The target is a flavin reductase like domain-containing protein from Sulfurovum.

Target sequence: MPYKGVLMFNVYETPEKSGHSQPRVAALLACKGNLMAASWHMPISKSPFRYAVAVREENYTHALLHAHGSFTLNFLPYEYYETVDLMGRLHGNECDKFAASKLKSQQVDISGNHLLDASDFIYECNVCDTYTNGDHTVFIADVVRIYVNAHQSKEPLLFLGRGHYAAACKEIMVEKPQ

Starting binder sequence: SSSSEDSEEAKEIYKEMEKIADEMNSGKYSEELWKKFLKLLLELIDISDVPTEVLKKTVALYIELYRKFIRK

Computed backbone of the complex, before any changes:
Amino acid sequence: MPYKGVLMFNVYETPEKSGHSQPRVAALLACKGNLMAASWHMPISKSPFRYAVAVREENYTHALLHAHGSFTLNFLPYEYYETVDLMGRLHGNECDKFAASKLKSQQVDISGNHLLDASDFIYECNVCDTYTNGDHTVFIADVVRIYVNAHQSKEPLLFLGRGHYAAACKEIMVEKPQ
Amino acid sequence: SSSSEDSEEAKEIYKEMEKIADEMNSGKYSEELWKKFLKLLLELIDISDVPTEVLKKTVALYIELYRKFIRK
Repeated sequence: MPYKGVLMFNVYETPEKSGHSQPRVAALLACKGNLMAASWHMPISKSPFRYAVAVREENYTHALLHAHGSFTLNFLPYEYYETVDLMGRLHGNECDKFAASKLKSQQVDISGNHLLDASDFIYECNVCDTYTNGDHTVFIADVVRIYVNAHQSKEPLLFLGRGHYAAACKEIMVEKPQ
Repeated sequence: SSSSEDSEEAKEIYKEMEKIADEMNSGKYSEELWKKFLKLLLELIDISDVPTEVLKKTVALYIELYRKFIRK
């Protein structure tokens, strides 16, 4: 029976297919020479600064994060939407995703993880906890370093759903009253 | 090392990972066995020329063990 008395609203019947919380900032997660398109991420602590990323159990990245324990989260500008989309479609255990991305990178000395040159900013992350409920594991990480591109910050890449992207088109700054 | 030597090394590491999986599946799970499994996984993925089929089997084995013993 549908809900009675819920005026102005319909029940959305397939919550597992919901895209209603889009847009989300799209990023590339780099770990051990693999790349994953990531839009399920958020800050979860300010002091210390911690960041969480949800990764599906079947994803090659899931195994890499558990085994290696560190990664970078690379926030690319809007013009890289095709590369980010491609990374979300390829499987890293089946191909060399770095070669397919054609992205240039530098490696961190200790972890060997990649810093993608095209990024506006990068979080260097060490996994400090995990939580799995359902089909994803939330990897909770300390953000041990933040890299900021010296040249410019471009329009951020927003994920709207598979194959659908946008940029933030208009910034509004709310001024404090005098 | 050469592509052929890398392939044999990857297969040998995979066989060690299978032995650990057999121990875990026989009721001998421990955090130390799991840590050893993950260390071998890192060693395998650090080989420059891992055969695709070995890597696929490795990931499948990881998923099986993770679901059985690690996920809450």

All structures and outcomes here are computed, and none comes from a measured affinity.

How does Tyr66Trp, in the binder's third helix, affect complex formation?

Prediction: Complex formation is essentially unaffected relative to the parent sequence, the best binder so far. Tyr66 packs against target Glu57, His62 and His66 and hydrogen-bonds to Thr132 and Thr137. Tryptophan loses those bonds but keeps the packing and extends it to Thr132, suggesting that a broad aromatic face can compensate for the hydroxyl. The parent stays.

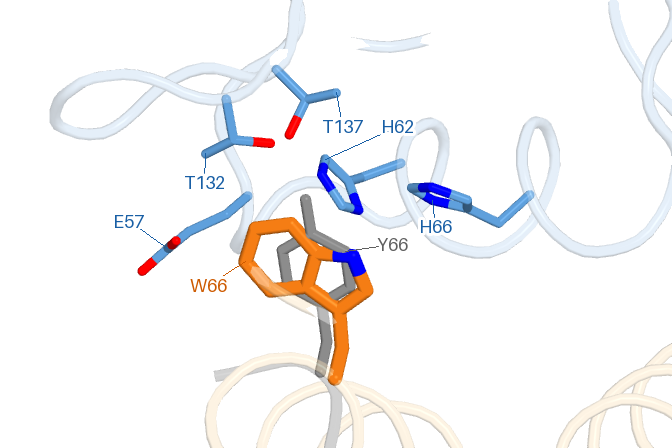
Tyr66Trp, with the old side chain gray, the new one orange, and target Glu57, His62, His66, Thr132 and Thr137 blue. The close-ups each come from a single predicted structure, whose polar contacts are dashed; the text counts only contacts that most of the models share.

Could Arg71Lys, in the binder's terminal loop, weaken the interaction?

Prediction: Unlikely; it should stay similar. Both side chains form a salt bridge with target Glu57 and a hydrogen bond to the Gly134 backbone, so either positive group seems to serve. Lysine adds packing on target Thr132, while binder Tyr66 loses its packing on Glu57. The parent is unchanged.

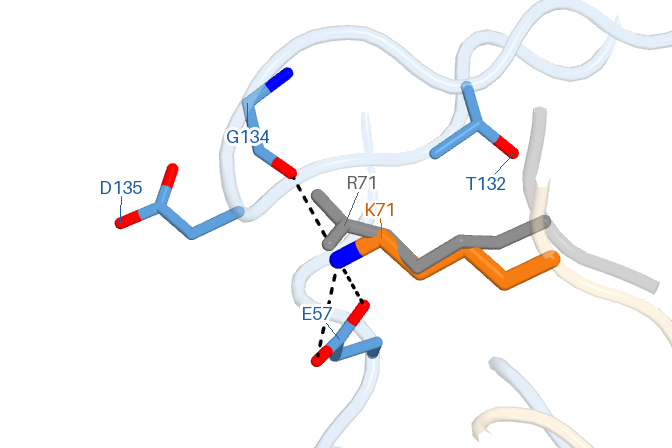
Arg71Lys beside target Glu57, Thr132, Gly134 and Asp135.

Is Tyr62Trp, in the third helix, neutral for binding?

Prediction: No, it is detrimental. Tyr62 packs against target His62, Ala63 and His66 and hydrogen-bonds to both histidines, including the His62 backbone. The variant cannot be placed reliably on the target, but the bulkier ring and missing hydroxyl may disrupt this close fit. The substitution is dropped.

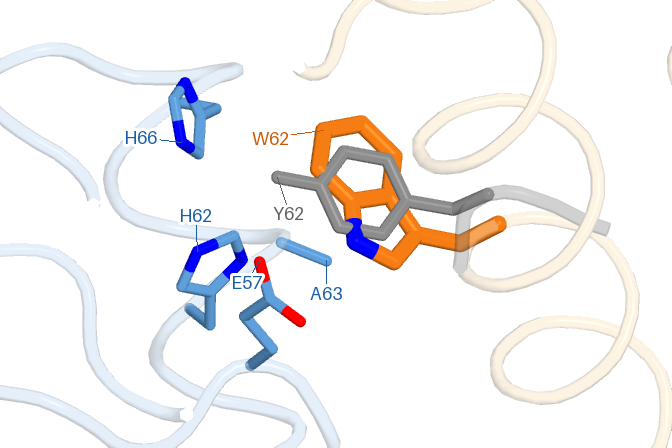
Tyr62Trp near target His62, Ala63 and His66.

What does Tyr66Leu do to complex formation?

Prediction: Complex formation is disfavoured, and the binding arrangement becomes uncertain. Leucine cannot make tyrosine's hydrogen bonds to target Thr132 and Thr137. Unlike tryptophan, it also lacks a broad ring to lay against Glu57, His62 and His66, which may explain the difference. Tyr66 stays.

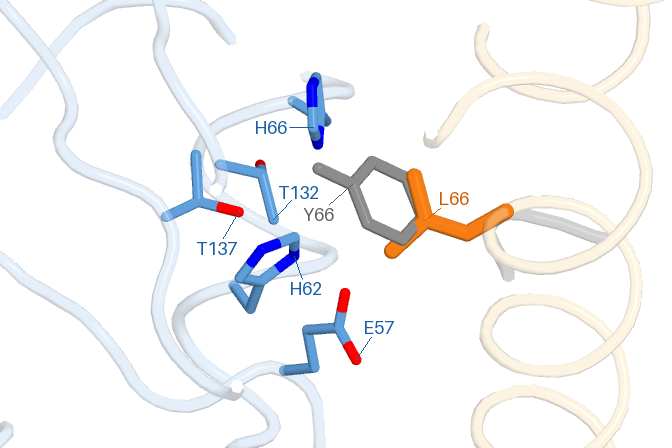
Tyr66Leu with target Glu57, His62, His66, Thr132 and Thr137.

Could Leu38Lys, in the second helix, weaken the interaction?

Prediction: Unlikely; little should change. Leu38 rests against target His66 and Ala67, whereas lysine touches only Ala67, and binder Tyr62 loses its hydrogen bond to His66. Lysine's flexible hydrocarbon stem may supply enough packing while its charge reaches water. Leu38 is retained.

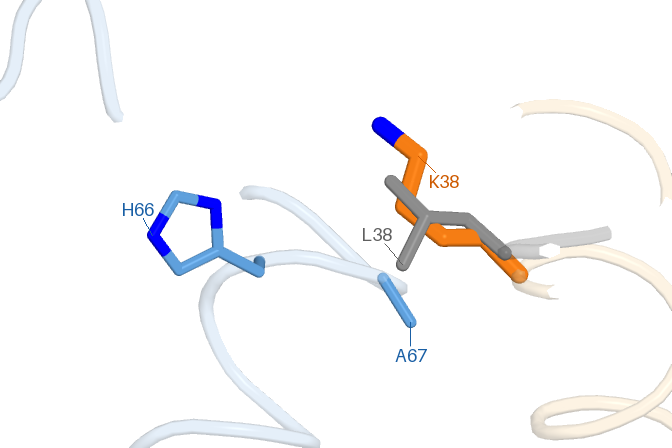
Leu38Lys beside target His66 and Ala67.

Is Ile45Val, also in the second helix, a neutral change?

Prediction: No, it is beneficial. Isoleucine packs against target Lys32 and Leu64, while valine keeps Leu64 and exchanges Lys32 for Tyr60. Being one carbon smaller, it may let the helix settle more comfortably on this hydrophobic patch. This design becomes the parent sequence.

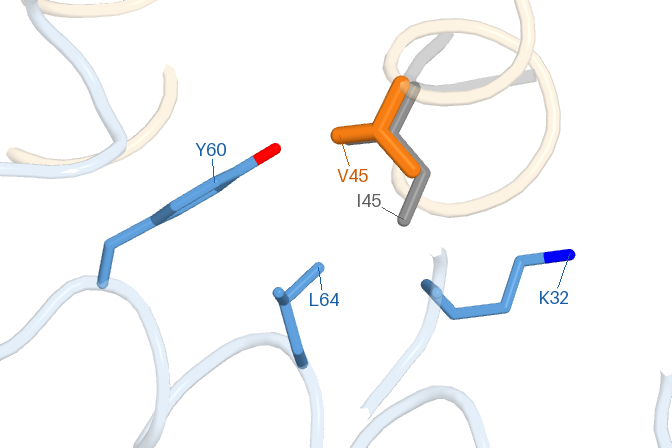
Ile45Val among target Lys32, Tyr60 and Leu64.

How do Leu42His, Asp46Glu, Leu55Tyr and Val59His together affect complex formation?

Prediction: Complex formation is strongly disfavoured. In the parent's second helix, Leu42 packs on target Lys32, Ala67 and His68, and Asp46 forms a salt bridge with Lys32. In the third, Leu55 and Val59 lie against target Tyr60, with Leu55 also reaching Asn93. Changing size or polarity at all four sites may spoil the fit, but no dependable arrangement emerges and no single substitution can be blamed. The set is discarded.

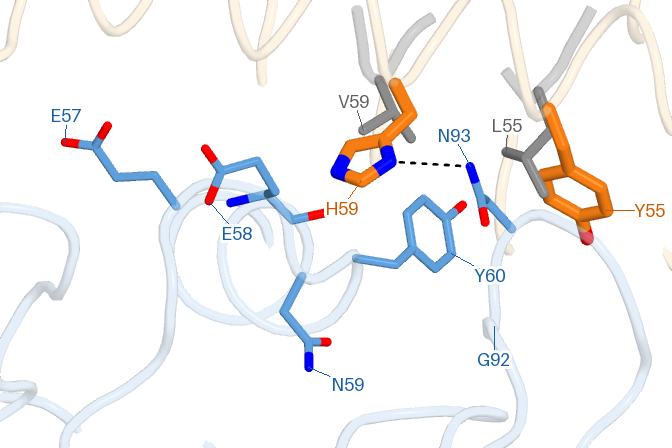
Val59His and Leu55Tyr near target Glu58, Asn59, Tyr60 and Asn93.

Could Tyr66Ser weaken the interaction?

Prediction: Yes, it likely weakens it greatly. Serine keeps a hydroxyl, but is probably too short to reach target Thr132 and Thr137 or cover Glu57, His62 and His66. Its contacts cannot be modelled with confidence. Alongside the tryptophan and leucine results, this points to a need for a large aromatic ring. The parent stands.

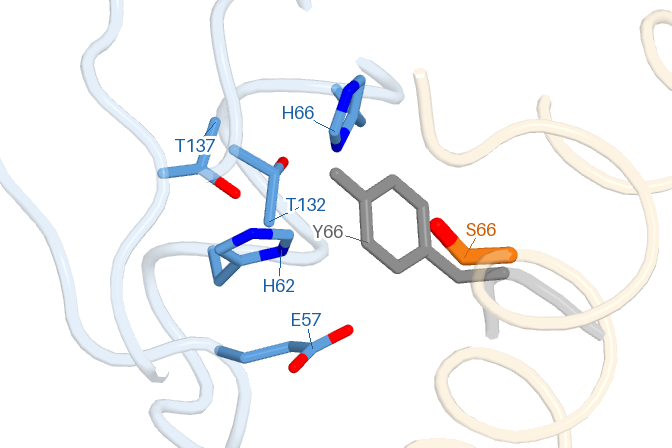
Tyr66Ser with target Glu57, His62, His66, Thr132 and Thr137.

Is Val59His on its own neutral for binding?

Prediction: No, it is beneficial. Valine only packs on target Tyr60. Histidine keeps that contact and adds hydrogen bonds to Asn93 and the Glu58 backbone, although binder Val45 no longer reaches Tyr60. A ring that both packs and bonds appears to suit this partly polar site. The earlier four-way loss therefore involves at least one of the other three substitutions. His59 joins Val45 in the parent sequence.

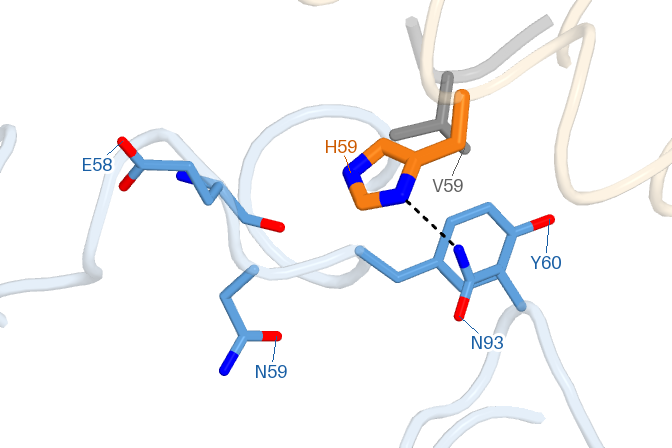
Val59His among target Glu58, Asn59, Tyr60 and Asn93.

What does Ile47Val, in the loop after the second helix, do to complex formation?

Prediction: Complex formation is essentially unaffected. Neither side chain makes lasting contact with the target, so trimming a carbon here plausibly matters little. Binder Tyr62 loses its packing on target His66 without evident cost. Ile47 stays.

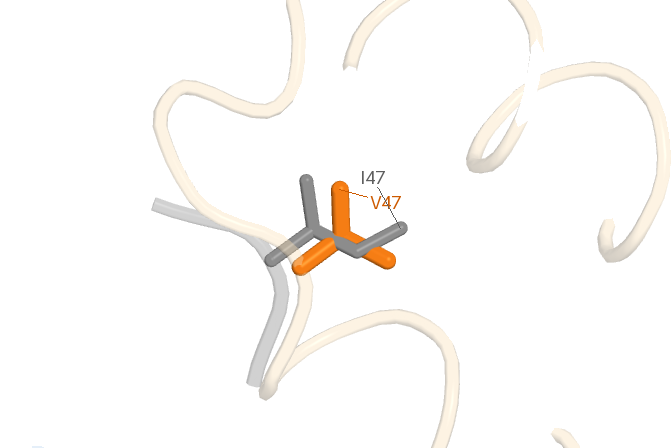
Ile47Val, with no target residue near enough to show.

Could Tyr62Phe, Ile63Pro, Tyr66Leu and Arg71Asn together weaken the interaction?

Prediction: Yes, probably severely. No trustworthy complex emerges, so the explanation rests on chemistry. Phenylalanine lacks the hydroxyl Tyr62 offers the target histidines, and asparagine cannot replace Arg71's salt bridge with target Glu57. Ile63 only grazes target Glu57 and Glu58, but proline could distort the third helix. Tyr66Leu is already unfavourable alone, and the others' shares remain unresolved. None is kept.

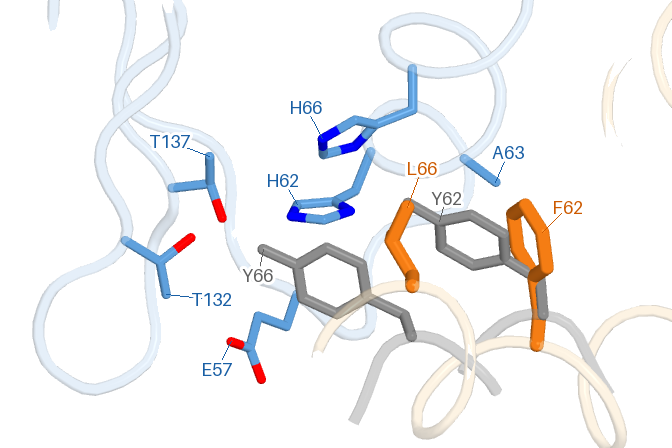
Tyr66Leu and Tyr62Phe, with the variant overlaid on the parent's pose, near target Glu57, His62, His66 and Thr132.

Is Leu38Tyr a neutral change?

Prediction: No, it is strongly detrimental. Both residues pack on target Ala67, so the contacts do not explain the loss. Since flexible lysine is tolerated in the starting sequence, the rigid bulk of a ring may be the difficulty. Leu38 remains.

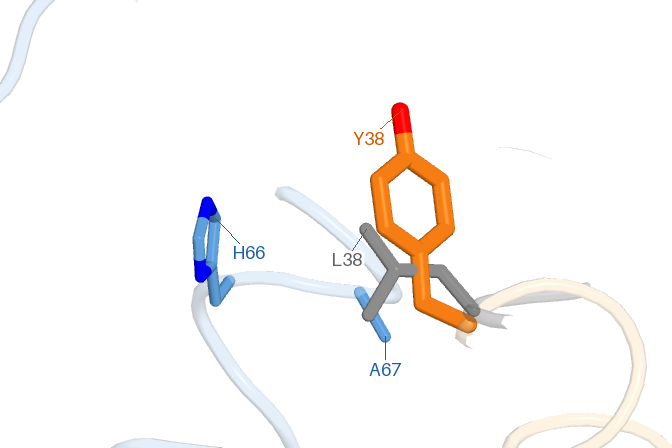
Leu38Tyr beside target His66 and Ala67.

How does Leu42Ile affect complex formation?

Prediction: Complex formation is about the same. Isoleucine matches leucine in size and hydrophobicity and covers the same target residues, Lys32, Ala67 and His68. The position of the branch seems unimportant here. The parent is retained.

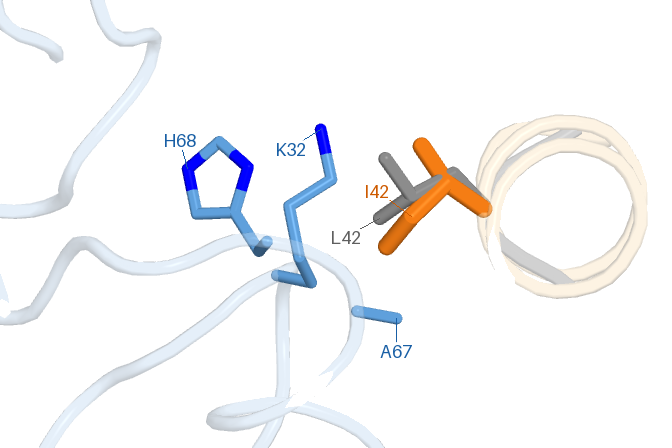
Leu42Ile against target Lys32, Ala67 and His68.

Could Leu41Phe, Lys57Ala, Tyr66Trp and Arg71Lys together weaken the interaction?

Prediction: Unlikely; they should strengthen it. In the second helix, Leu41 only brushes target Ala63 and Ala67, whereas phenylalanine packs against Ala63. Binder position 57, in the third helix, has no persistent target contact before or after. Trp66 again trades its predecessor's hydrogen bonds for packing on target Thr132, and Lys71 preserves the links to Glu57 and Gly134. Binder Lys56 also gains packing on target Asn93.

Tyr66Trp and Arg71Lys are each neutral in the starting sequence, so the gain might come from fuller packing at 41, helix-favouring alanine at 57, or the combination. All four pass into the parent sequence.

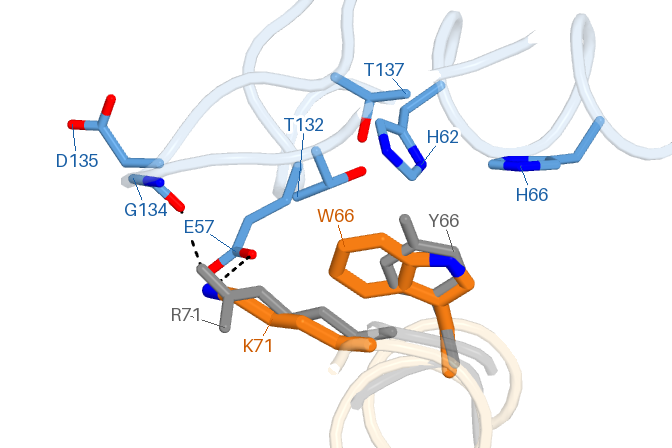
Tyr66Trp and Arg71Lys near target Glu57, His62, His66, Thr132 and Gly134.

Is the combination of Leu42Glu, Lys56Tyr, His59Asn and Tyr62Val neutral for binding?

Prediction: No, it is strongly detrimental. Glu42 exchanges leucine's packing for a salt bridge with target Lys32 and a hydrogen bond to His68. In the third helix, Tyr56 loses lysine's salt bridge with target Glu94 and scarcely reaches it or Asn93. Asn59 keeps only the packing on target Tyr60, and Val62 only that on Ala63, so both positions lose their hydrogen bonds.

Elsewhere, binder Phe41 gains packing on target Leu64 and Ala67, and Trp66 bonds to target His66, while Lys71 loses its bond to Gly134. The losses apparently outweigh the gains, though they cannot be ranked individually. The set is not adopted.

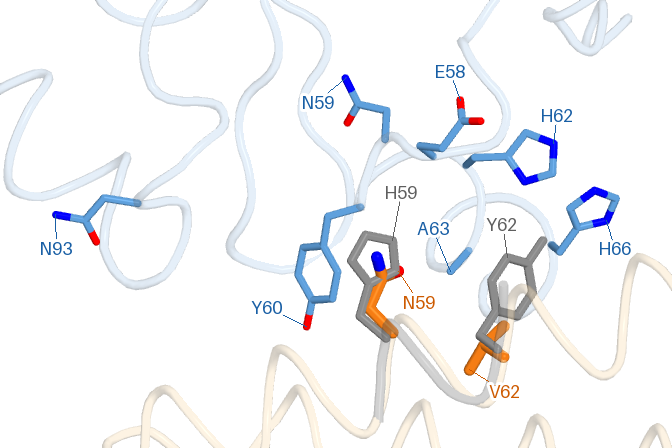
His59Asn and Tyr62Val near target Glu58, Tyr60, His62, Ala63, His66 and Asn93.

The best design overall carries Leu41Phe, Ile45Val, Lys57Ala, Val59His, Tyr66Trp and Arg71Lys. It is predicted to bind far better than the starting binder, and its interface is modelled with confidence.

Final binder sequence: SSSSEDSEEAKEIYKEMEKIADEMNSGKYSEELWKKFLKLFLELVDISDVPTEVLKATHALYIELWRKFIKK

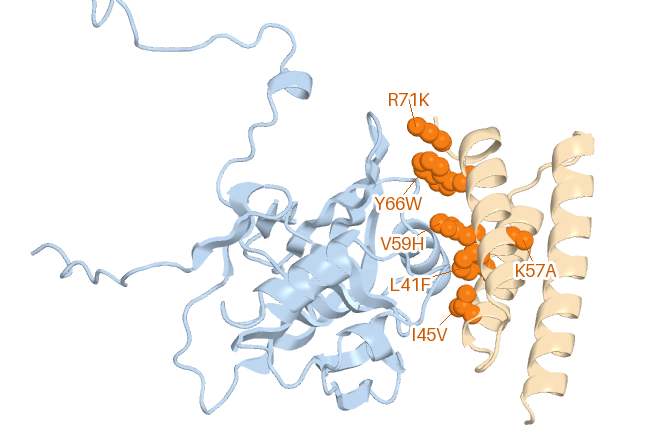
The final complex, with the target pale blue, the binder pale orange and the substituted side chains as orange spheres.

For this target, the predictions favour a mostly hydrophobic second helix against target Ala63, Leu64, Ala67 and His68. On the binder, that means leucine or lysine at 38, leucine or isoleucine at 42 and a compact valine at 45, with Phe41 supported only as part of a group. Binder Asp46 borders this patch and pairs with target Lys32.

Along the third helix, they favour rings with polar groups: histidine at 59 for target Glu58, Tyr60 and Asn93, tyrosine at 62 for target His62 and His66, and tyrosine or tryptophan at 66 between those histidines, Glu57 and Thr132. Positive charges complete the modelled interface, with binder Lys56 meeting target Glu94, Arg67 meeting Glu57 and Glu58, and lysine or arginine at 71 meeting Glu57.

The predictions argue against tyrosine at binder position 38, tryptophan at 62, and leucine or serine at 66. More tentatively, since these are tested only in groups, they discourage polar residues at 42, proline in the third helix, and removal of the positive charges at 56 and 71.